Engineer: The target is the beta-lactamase inhibitor (BLIP) from Gallaecimonas: MKRWILPFALMAALAGCSKVTLENYDKLSVGMKKADVEALLGKADSCGDAVLKAQSCQWKSGDKTITVQFLGDTVAVYSRAGF

The starting nanobody, numbered sequentially along its chain: QVQLQESGGGLVQAGGSLRLSCAASGTTFTPFVMGWYRQAPGKERELVAGILNDGTATYADSVKSRFTISRDNAKNTVYLQMNSLKPEDTAVYYCAAVQIRGILTSYWGQGTQVTVSS

In silico complex, binder last:
């Protein structure tokens, strides 16, 4: 059974690993679509209300945080903390 | 301590014009975006127009070509020039501002009445 079963922890790591990484942060760009940000980072852990089409969303893993400020459906500003 | 002060509302005949102003006080920084919402009696509040600190503007389809938003960053003031006013533009107009300093913070004015008579 070990030959046909990947260790469950390894499968979970490949499928459910945190995408809050410096490598993925470096792939962000201004003008990027929100859908593409979510494809890269996963669904945001939290988003505030949109006001004047501005909305802040955060992705967190431990002490690491990526913050993206959207205008409509595109990235206007992004930053990181805890890396 | 940030306050938004609206002015320029009032009663106007259909086809007329009004200019709304909204100044942000109690701050030394320029808001990321400023703009206007409106709410007519019995309706949900809707976005009218917004303008970024770089001058990029967006409009609701219902006011496009008739309304022009502008801002003076030195005065932290946003303006809404409303031309060719229609009775359906009758609403309370609310100024809003958004600031990004680590977190996103929003501010709202108390509203100014615009009434367009037929």
């Amino acid at each position: 059974m070990k030959r046909w079963i990947l260790p469950f922890a390894l499968m979970a790591a490949l499928a459910g690993c945190s995408k809050v990484t410096l490598e993925n942060y470096d792939k962000l760009s201004v003008g990027m679509k929100k859908a593409d940000v979510e494809a890269l980072l996963g669904k945001a852990d939290s988003c505030g209300d949109a006001v004047l089409k501005a909305q802040s969303c955060q992705w967190k893993s431990g002490d690491k945080t990526i913050t993206v400020q959207f205008l409509g459906d595109t990235v206007a500003v992004y930053s990181r903390a805890g890396f | 301590q940030v306050q938004l002060q609206e002015s320029g509302g009032g009663l106007v005949q259909a086809g007329g014009s009004l200019r709304l102003s909204c100044a942000a006080s109690g701050t030394t920084f320029t808001p990321f975006v400023m703009g206007w919402y409106r709410q007519a009696p019995g309706k949900e509040r809707e976005l009218v127009a917004g303008i970024l600190n770089d001058g990029t503007a967006t409009y609701a389809d219902s006011v496009k070509s008739r309304f022009t938003i502008s801002r003076d960053n030195a005065k932290n003031t946003v303006y809404l020039q409303m031309n060719s006013l229609k009775p359906e533009d009758t609403a309370v107009y609310y100024c809003a501002a958004v600031q990004i300093r680590g977190i996103l913070t929003s501010y709202w004015g108390q509203g100014t009445q615009v009434t367009v008579s037929s």

Analyst: All structures and binding effects here are computed, not measured.

Engineer: Before I order L104F, does it hurt binding?

Analyst: Yes, predicted binding suffers. In CDR3, L104 rests against target A54, Q55 and S56. The phenylalanine variant has no reliable pose to explain the loss.

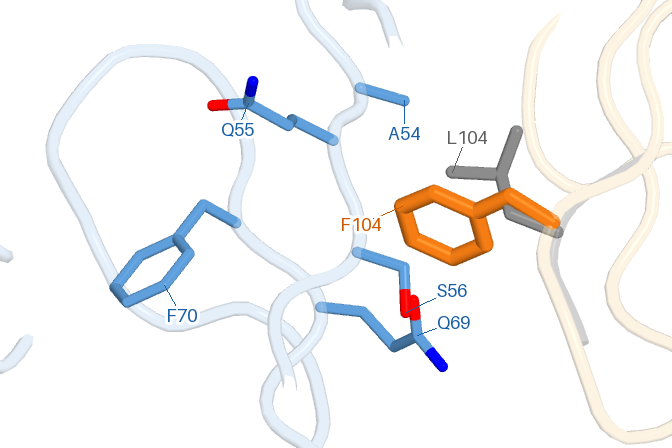
L104F overlaid on the parent's pose near target A54, Q55 and S56, with old side chains gray, new ones orange and target residues blue. Each close-up shows one of several predicted models, with close polar atoms joined by dashes; some don't hold up in repeat predictions, and the text doesn't count them.

Engineer: If the parent acquires F32Y+G35A+I100R, which way does binding move?

Analyst: Sharply downward, most likely. Originally, F32 in CDR1 meets target A54 and A76, G35 grazes target L52, and I100 in CDR3 meets target Q69. The variant's placement is uncertain, and no single substitution can be blamed.

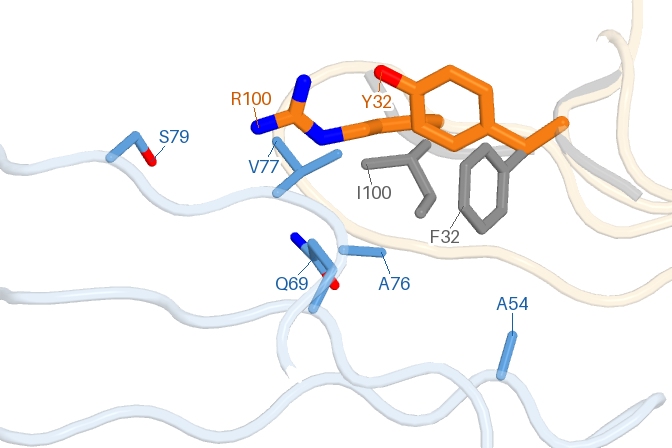
F32Y and I100R overlaid on the parent's pose near target A54, Q69 and A76.

Engineer: Statement: F32Y+T58D+L104F would impair recognition. True?

Analyst: Not true; predicted recognition improves, making this the parent. Y32 trades target A54 for L71, keeping A76. In CDR2, D58 forms a salt bridge with target K53, where threonine had no steady contact. F104 adds target Q69, which also hydrogen-bonds to the backbone of binder I100 and G102. The charge pair plausibly helps, but isn't isolated. Since L104F fared worse alone, its effect may depend on context.

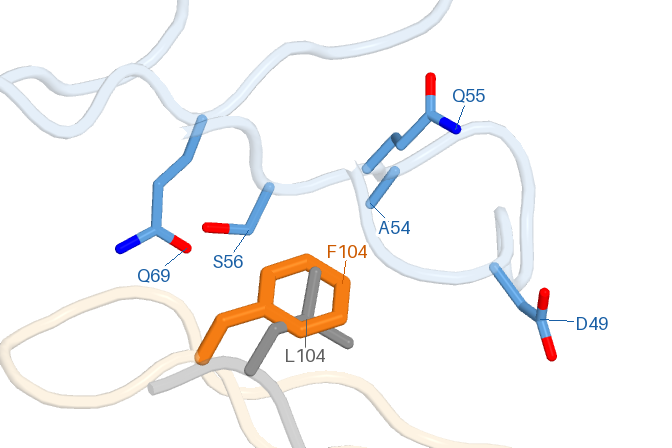
L104F beside target A54, Q55, S56 and Q69.

Engineer: Would ordering Y32R+A57P+I103G cost us binding?

Analyst: No, it's predicted to help, and all three carry forward. R32 keeps target L71 but releases A76. Binder position 57 stays off the target, while G103 newly brushes target Q69. Binder D58 now also packs against target K53, but both backbone bonds to Q69 disappear. These contacts don't clearly explain the gain.

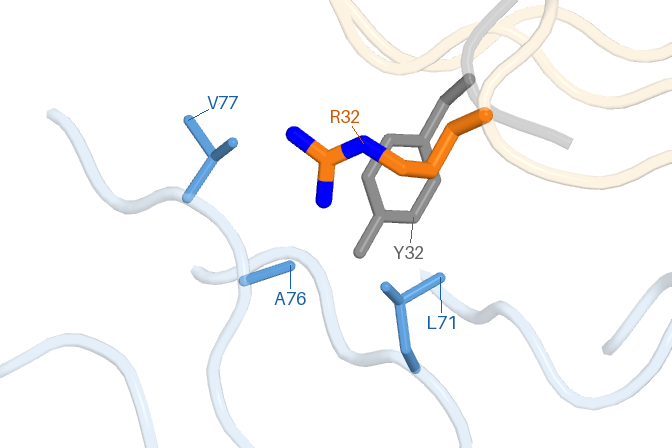
Y32R near target L71, A76 and V77.

Engineer: Suppose the parent gains V33M+L52G+G103F. Where does binding go?

Analyst: Downward, in the prediction. M33 in CDR1 keeps target L52 and adds L71, but removing the binder's own L52 side chain in CDR2 forfeits its contact with that L71. F103, like glycine, only skims target Q69. Methionine may not make up for the missing leucine.

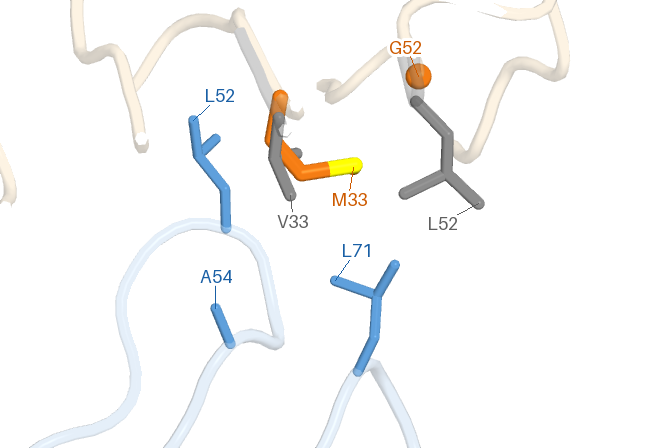
V33M and L52G near target L52, A54 and L71.

Engineer: F104R would impair recognition. True?

Analyst: True, predicted recognition declines. R104 hydrogen-bonds to the backbone of target D49 and retains A54 and Q55, but loses S56. A flexible, charged chain probably covers this strand less well than a flat ring.

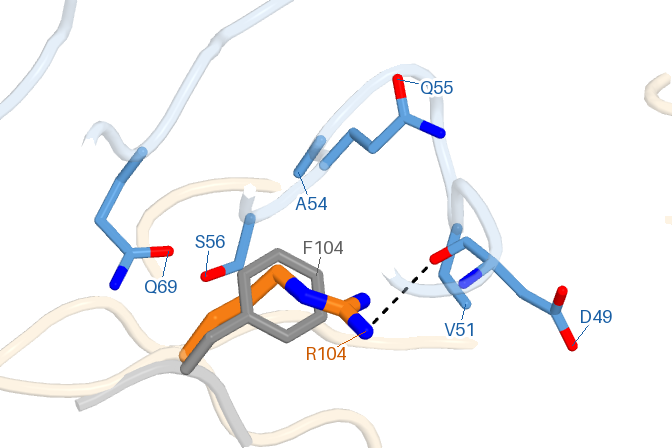
F104R near target D49, A54, Q55 and S56.

Engineer: Before S106M goes on the order sheet, does it hurt?

Analyst: Yes, predicted binding suffers badly. Both side chains at this CDR3 position touch target V51, but other contacts shift. Binder F104 leaves target S56 for Q69 and F70, binder I100 loses target Q69, and binder L52 loses target L71. The extra bulk may displace the loop.

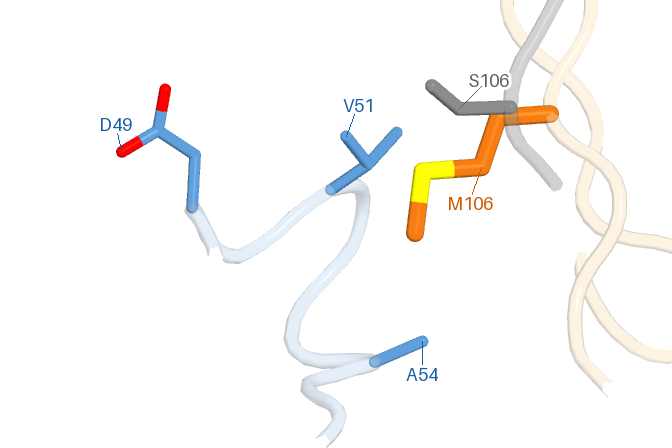
S106M near target D49, V51 and A54.

Engineer: With R101E, which direction would binding take?

Analyst: Upward, most likely, so it joins the parent. R101 in CDR3 had no steady partner; E101 lies against target V77, and binder F104 regains target Q69. No salt bridge appears, so the benefit may come from better loop seating or from shedding positive charge.

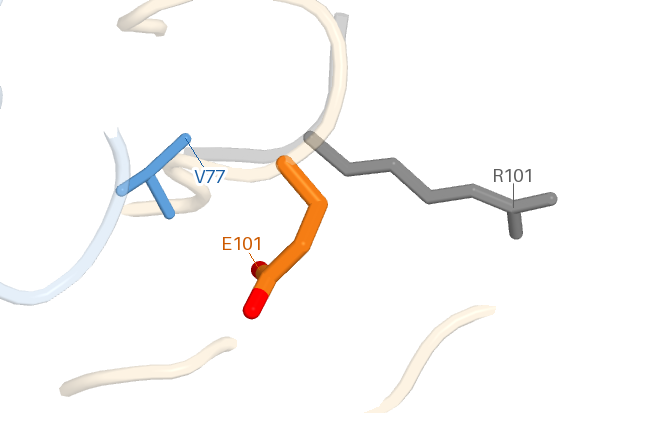
R101E beside target V77.

Engineer: Statement: R32L+V33K+F104Y would weaken recognition. True?

Analyst: True, severely so in the prediction. L32 still meets target L71. K33 and Y104 add hydrogen bonds to the backbone of target L52 and A54, respectively, but Y104 loses target Q69 and binder I100 loses target L71. Burying lysine against a leucine could cost more than those bonds repay, though the substitutions aren't separated.

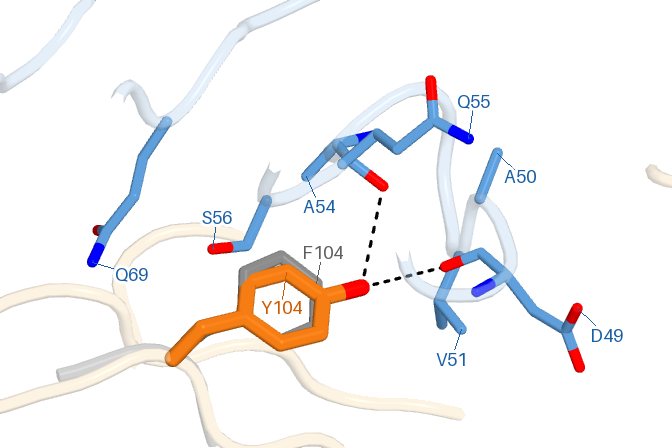
F104Y near target A54, Q55, S56 and Q69.

Engineer: If I order V33I+V98K+F104Y, does binding suffer?

Analyst: Yes, the predicted loss is large, with no dependable pose. In the parent, V33 touches target L52, F104 covers target A54 through S56 and Q69, and V98 in CDR3 nestles against target V51, L52 and A54. Lysine in that hydrophobic spot is one suspect.

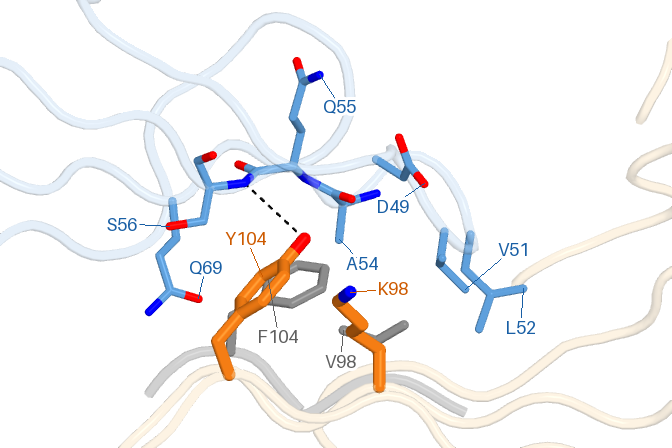
F104Y and V98K near target V51, L52, A54 and Q55.

Engineer: Imagine the parent with G102N. Which way does binding move?

Analyst: Probably nowhere; the prediction stays flat, and the parent keeps glycine. Neither residue at this CDR3 position holds a steady target contact, which may explain the tolerance.

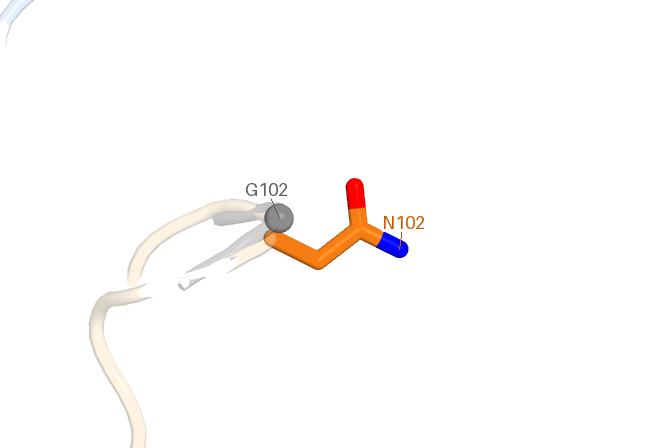
G102N, with no target residue close enough to draw.

Engineer: V98L would impair recognition. True?

Analyst: True, predicted recognition weakens. Valine fits against target V51, L52 and A54, whereas leucine only grazes them. Framework W108 also loses target V51, and binder I100 loses target Q69. Shape seems to matter here as well as hydrophobicity.

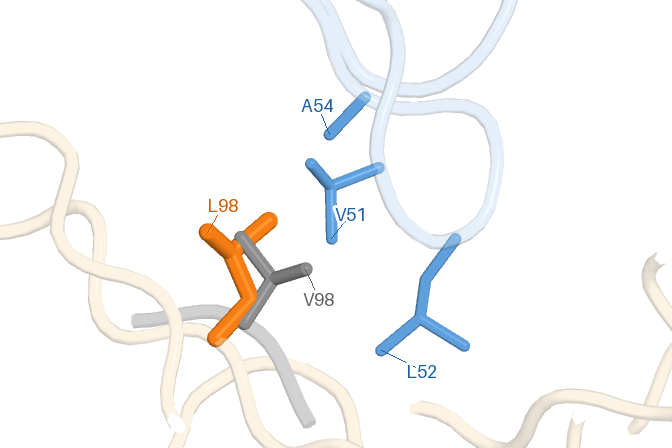
V98L near target V51, L52 and A54.

Engineer: Before I order D58W+E101D+G103L, is there a binding penalty?

Analyst: No, it's predicted to be essentially neutral, so the parent stays. W58 gives up the salt bridge but lies against target L52 and K53. D101 leaves target V77, while the backbone at binder positions 101 through 103 hydrogen-bonds to target Q69. Gains and losses may cancel.

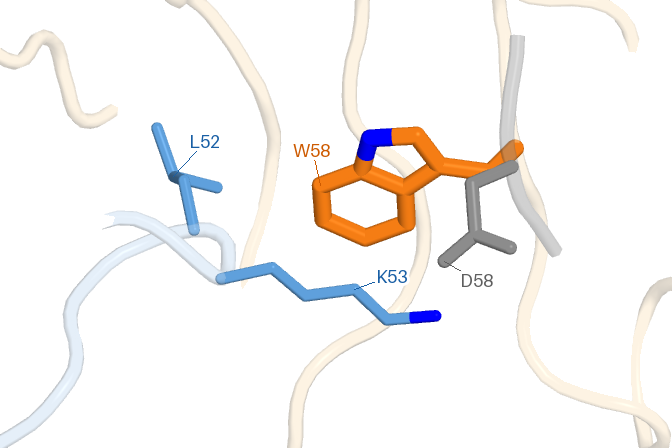
D58W beside target L52 and K53.

Engineer: Where would R32Y+F104L+S106M take binding?

Analyst: Far downward, most likely. The substitutions alter the residues facing target L71, the A54 to S56 strand, and V51, and no trustworthy pose emerges. S106M was damaging alone and may contribute again.

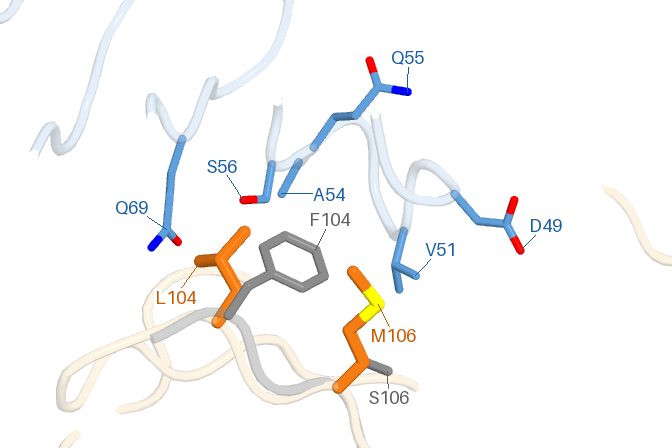
F104L and S106M overlaid on the parent's pose near target V51, A54, Q55 and S56.

Engineer: Statement: F104S would impair recognition. True?

Analyst: True, predicted recognition falls steeply. Serine loses target A54 and Q55 and scarcely reaches S56 and Q69. It is probably too small to cover the surface the ring occupied.

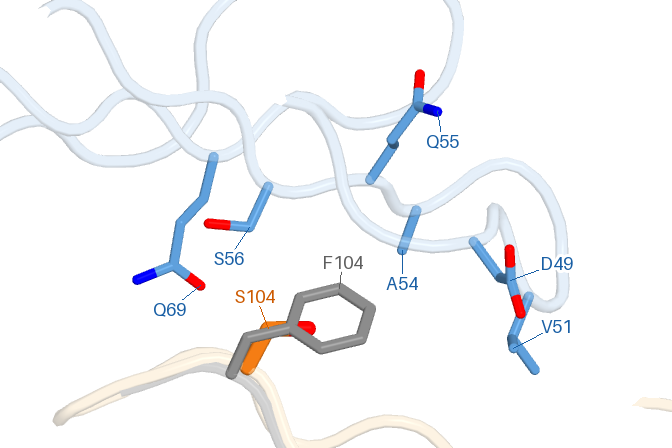
F104S near target A54, Q55, S56 and Q69.

Engineer: Would putting R32I on the order sheet hurt binding?

Analyst: Yes, heavily, according to the prediction. Isoleucine still touches target L71, but binder I100 loses target Q69 and L71, and binder F104 exchanges target S56 for F70. A shorter, branched side chain here may disturb how CDR3 sits.

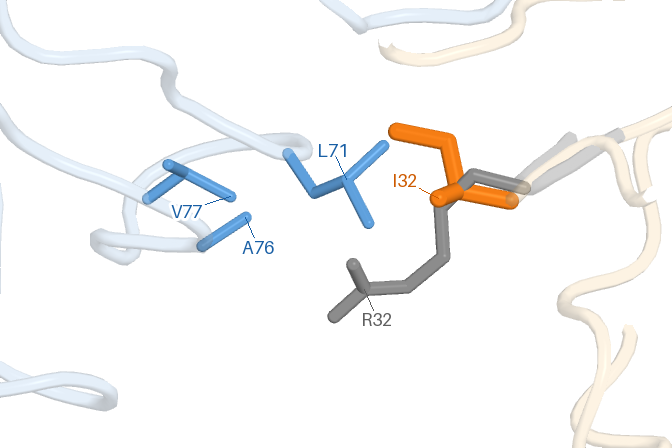
R32I near target L71, A76 and V77.

Engineer: If the parent acquires L52P+I100E+F104A, what happens to binding?

Analyst: It's expected to drop sharply. Binder P52 retains target L71. I100 had packed against target Q69, L71 and V77, with a backbone bond to Q69; glutamate only brushes V77. A104 loses target A54 and Q55, and binder R32 moves from target L71 to Q69 and V77. Lost hydrophobic coverage is a plausible cause.

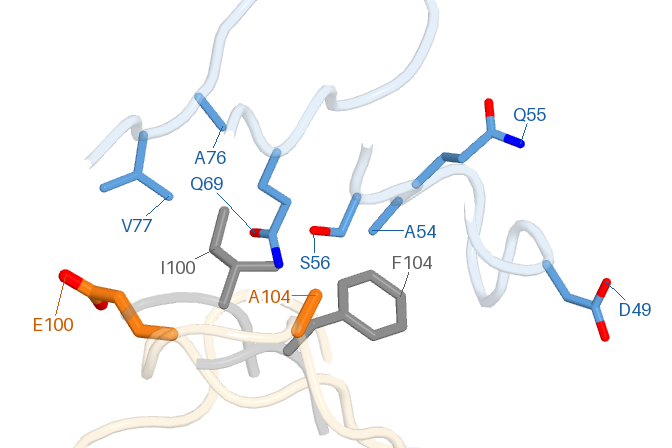
F104A and I100E near target A54, Q55, Q69 and V77.

Engineer: A96N+I100V+E101N would impair recognition. True?

Analyst: True, predicted recognition is much poorer, and the pose is unresolved. N96 puts a polar group where alanine met target L52, V100 shortens a well-connected side chain, and N101 replaces the glutamate beside target V77. Their separate effects are unknown.

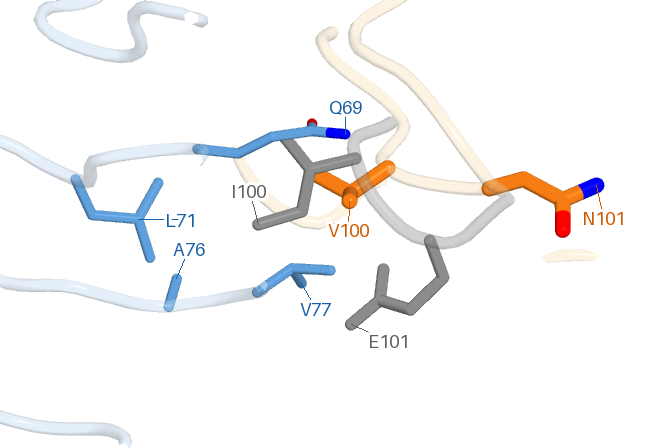
I100V and E101N overlaid on the parent's pose near target Q69, L71 and V77.

Engineer: Which design comes out best?

Analyst: The one carrying F32R+A57P+T58D+R101E+I103G+L104F, predicted to bind far better than the start, with a confidently modelled interface: QVQLQESGGGLVQAGGSLRLSCAASGTTFTPRVMGWYRQAPGKERELVAGILNDGTPDYADSVKSRFTISRDNAKNTVYLQMNSLKPEDTAVYYCAAVQIEGGFTSYWGQGTQVTVSS

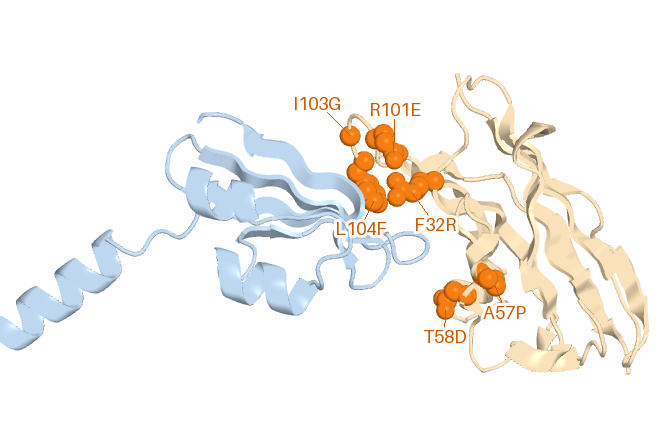
The final complex, with the target pale blue, the binder pale orange and changed side chains as orange spheres.

Engineer: What does this target want from a binder?

Analyst: The predictions favor a snug, largely hydrophobic cradle for the target's V51 and L52 loop. Binder V33, Y37, L47, A96, V98, S106 and W108 supply it, with Y37 hydrogen-bonding to the loop's backbone. Valine suits 98, and small serine suits 106.

On the target's strands, they favor binder F104 across A54, Q55, S56 and Q69, binder I100 against Q69, L71 and V77, and binder R32 and L52 at L71. Glutamate is preferred to arginine at 101. Binder D58 pairs with target K53, although tryptophan was tolerated alongside other substitutions.

They disfavor serine or arginine at 104, isoleucine at 32, and leucine at 98 or methionine at 106. Introducing charge at 33, 98 or 100 also looks risky, though that evidence comes only from combined substitutions.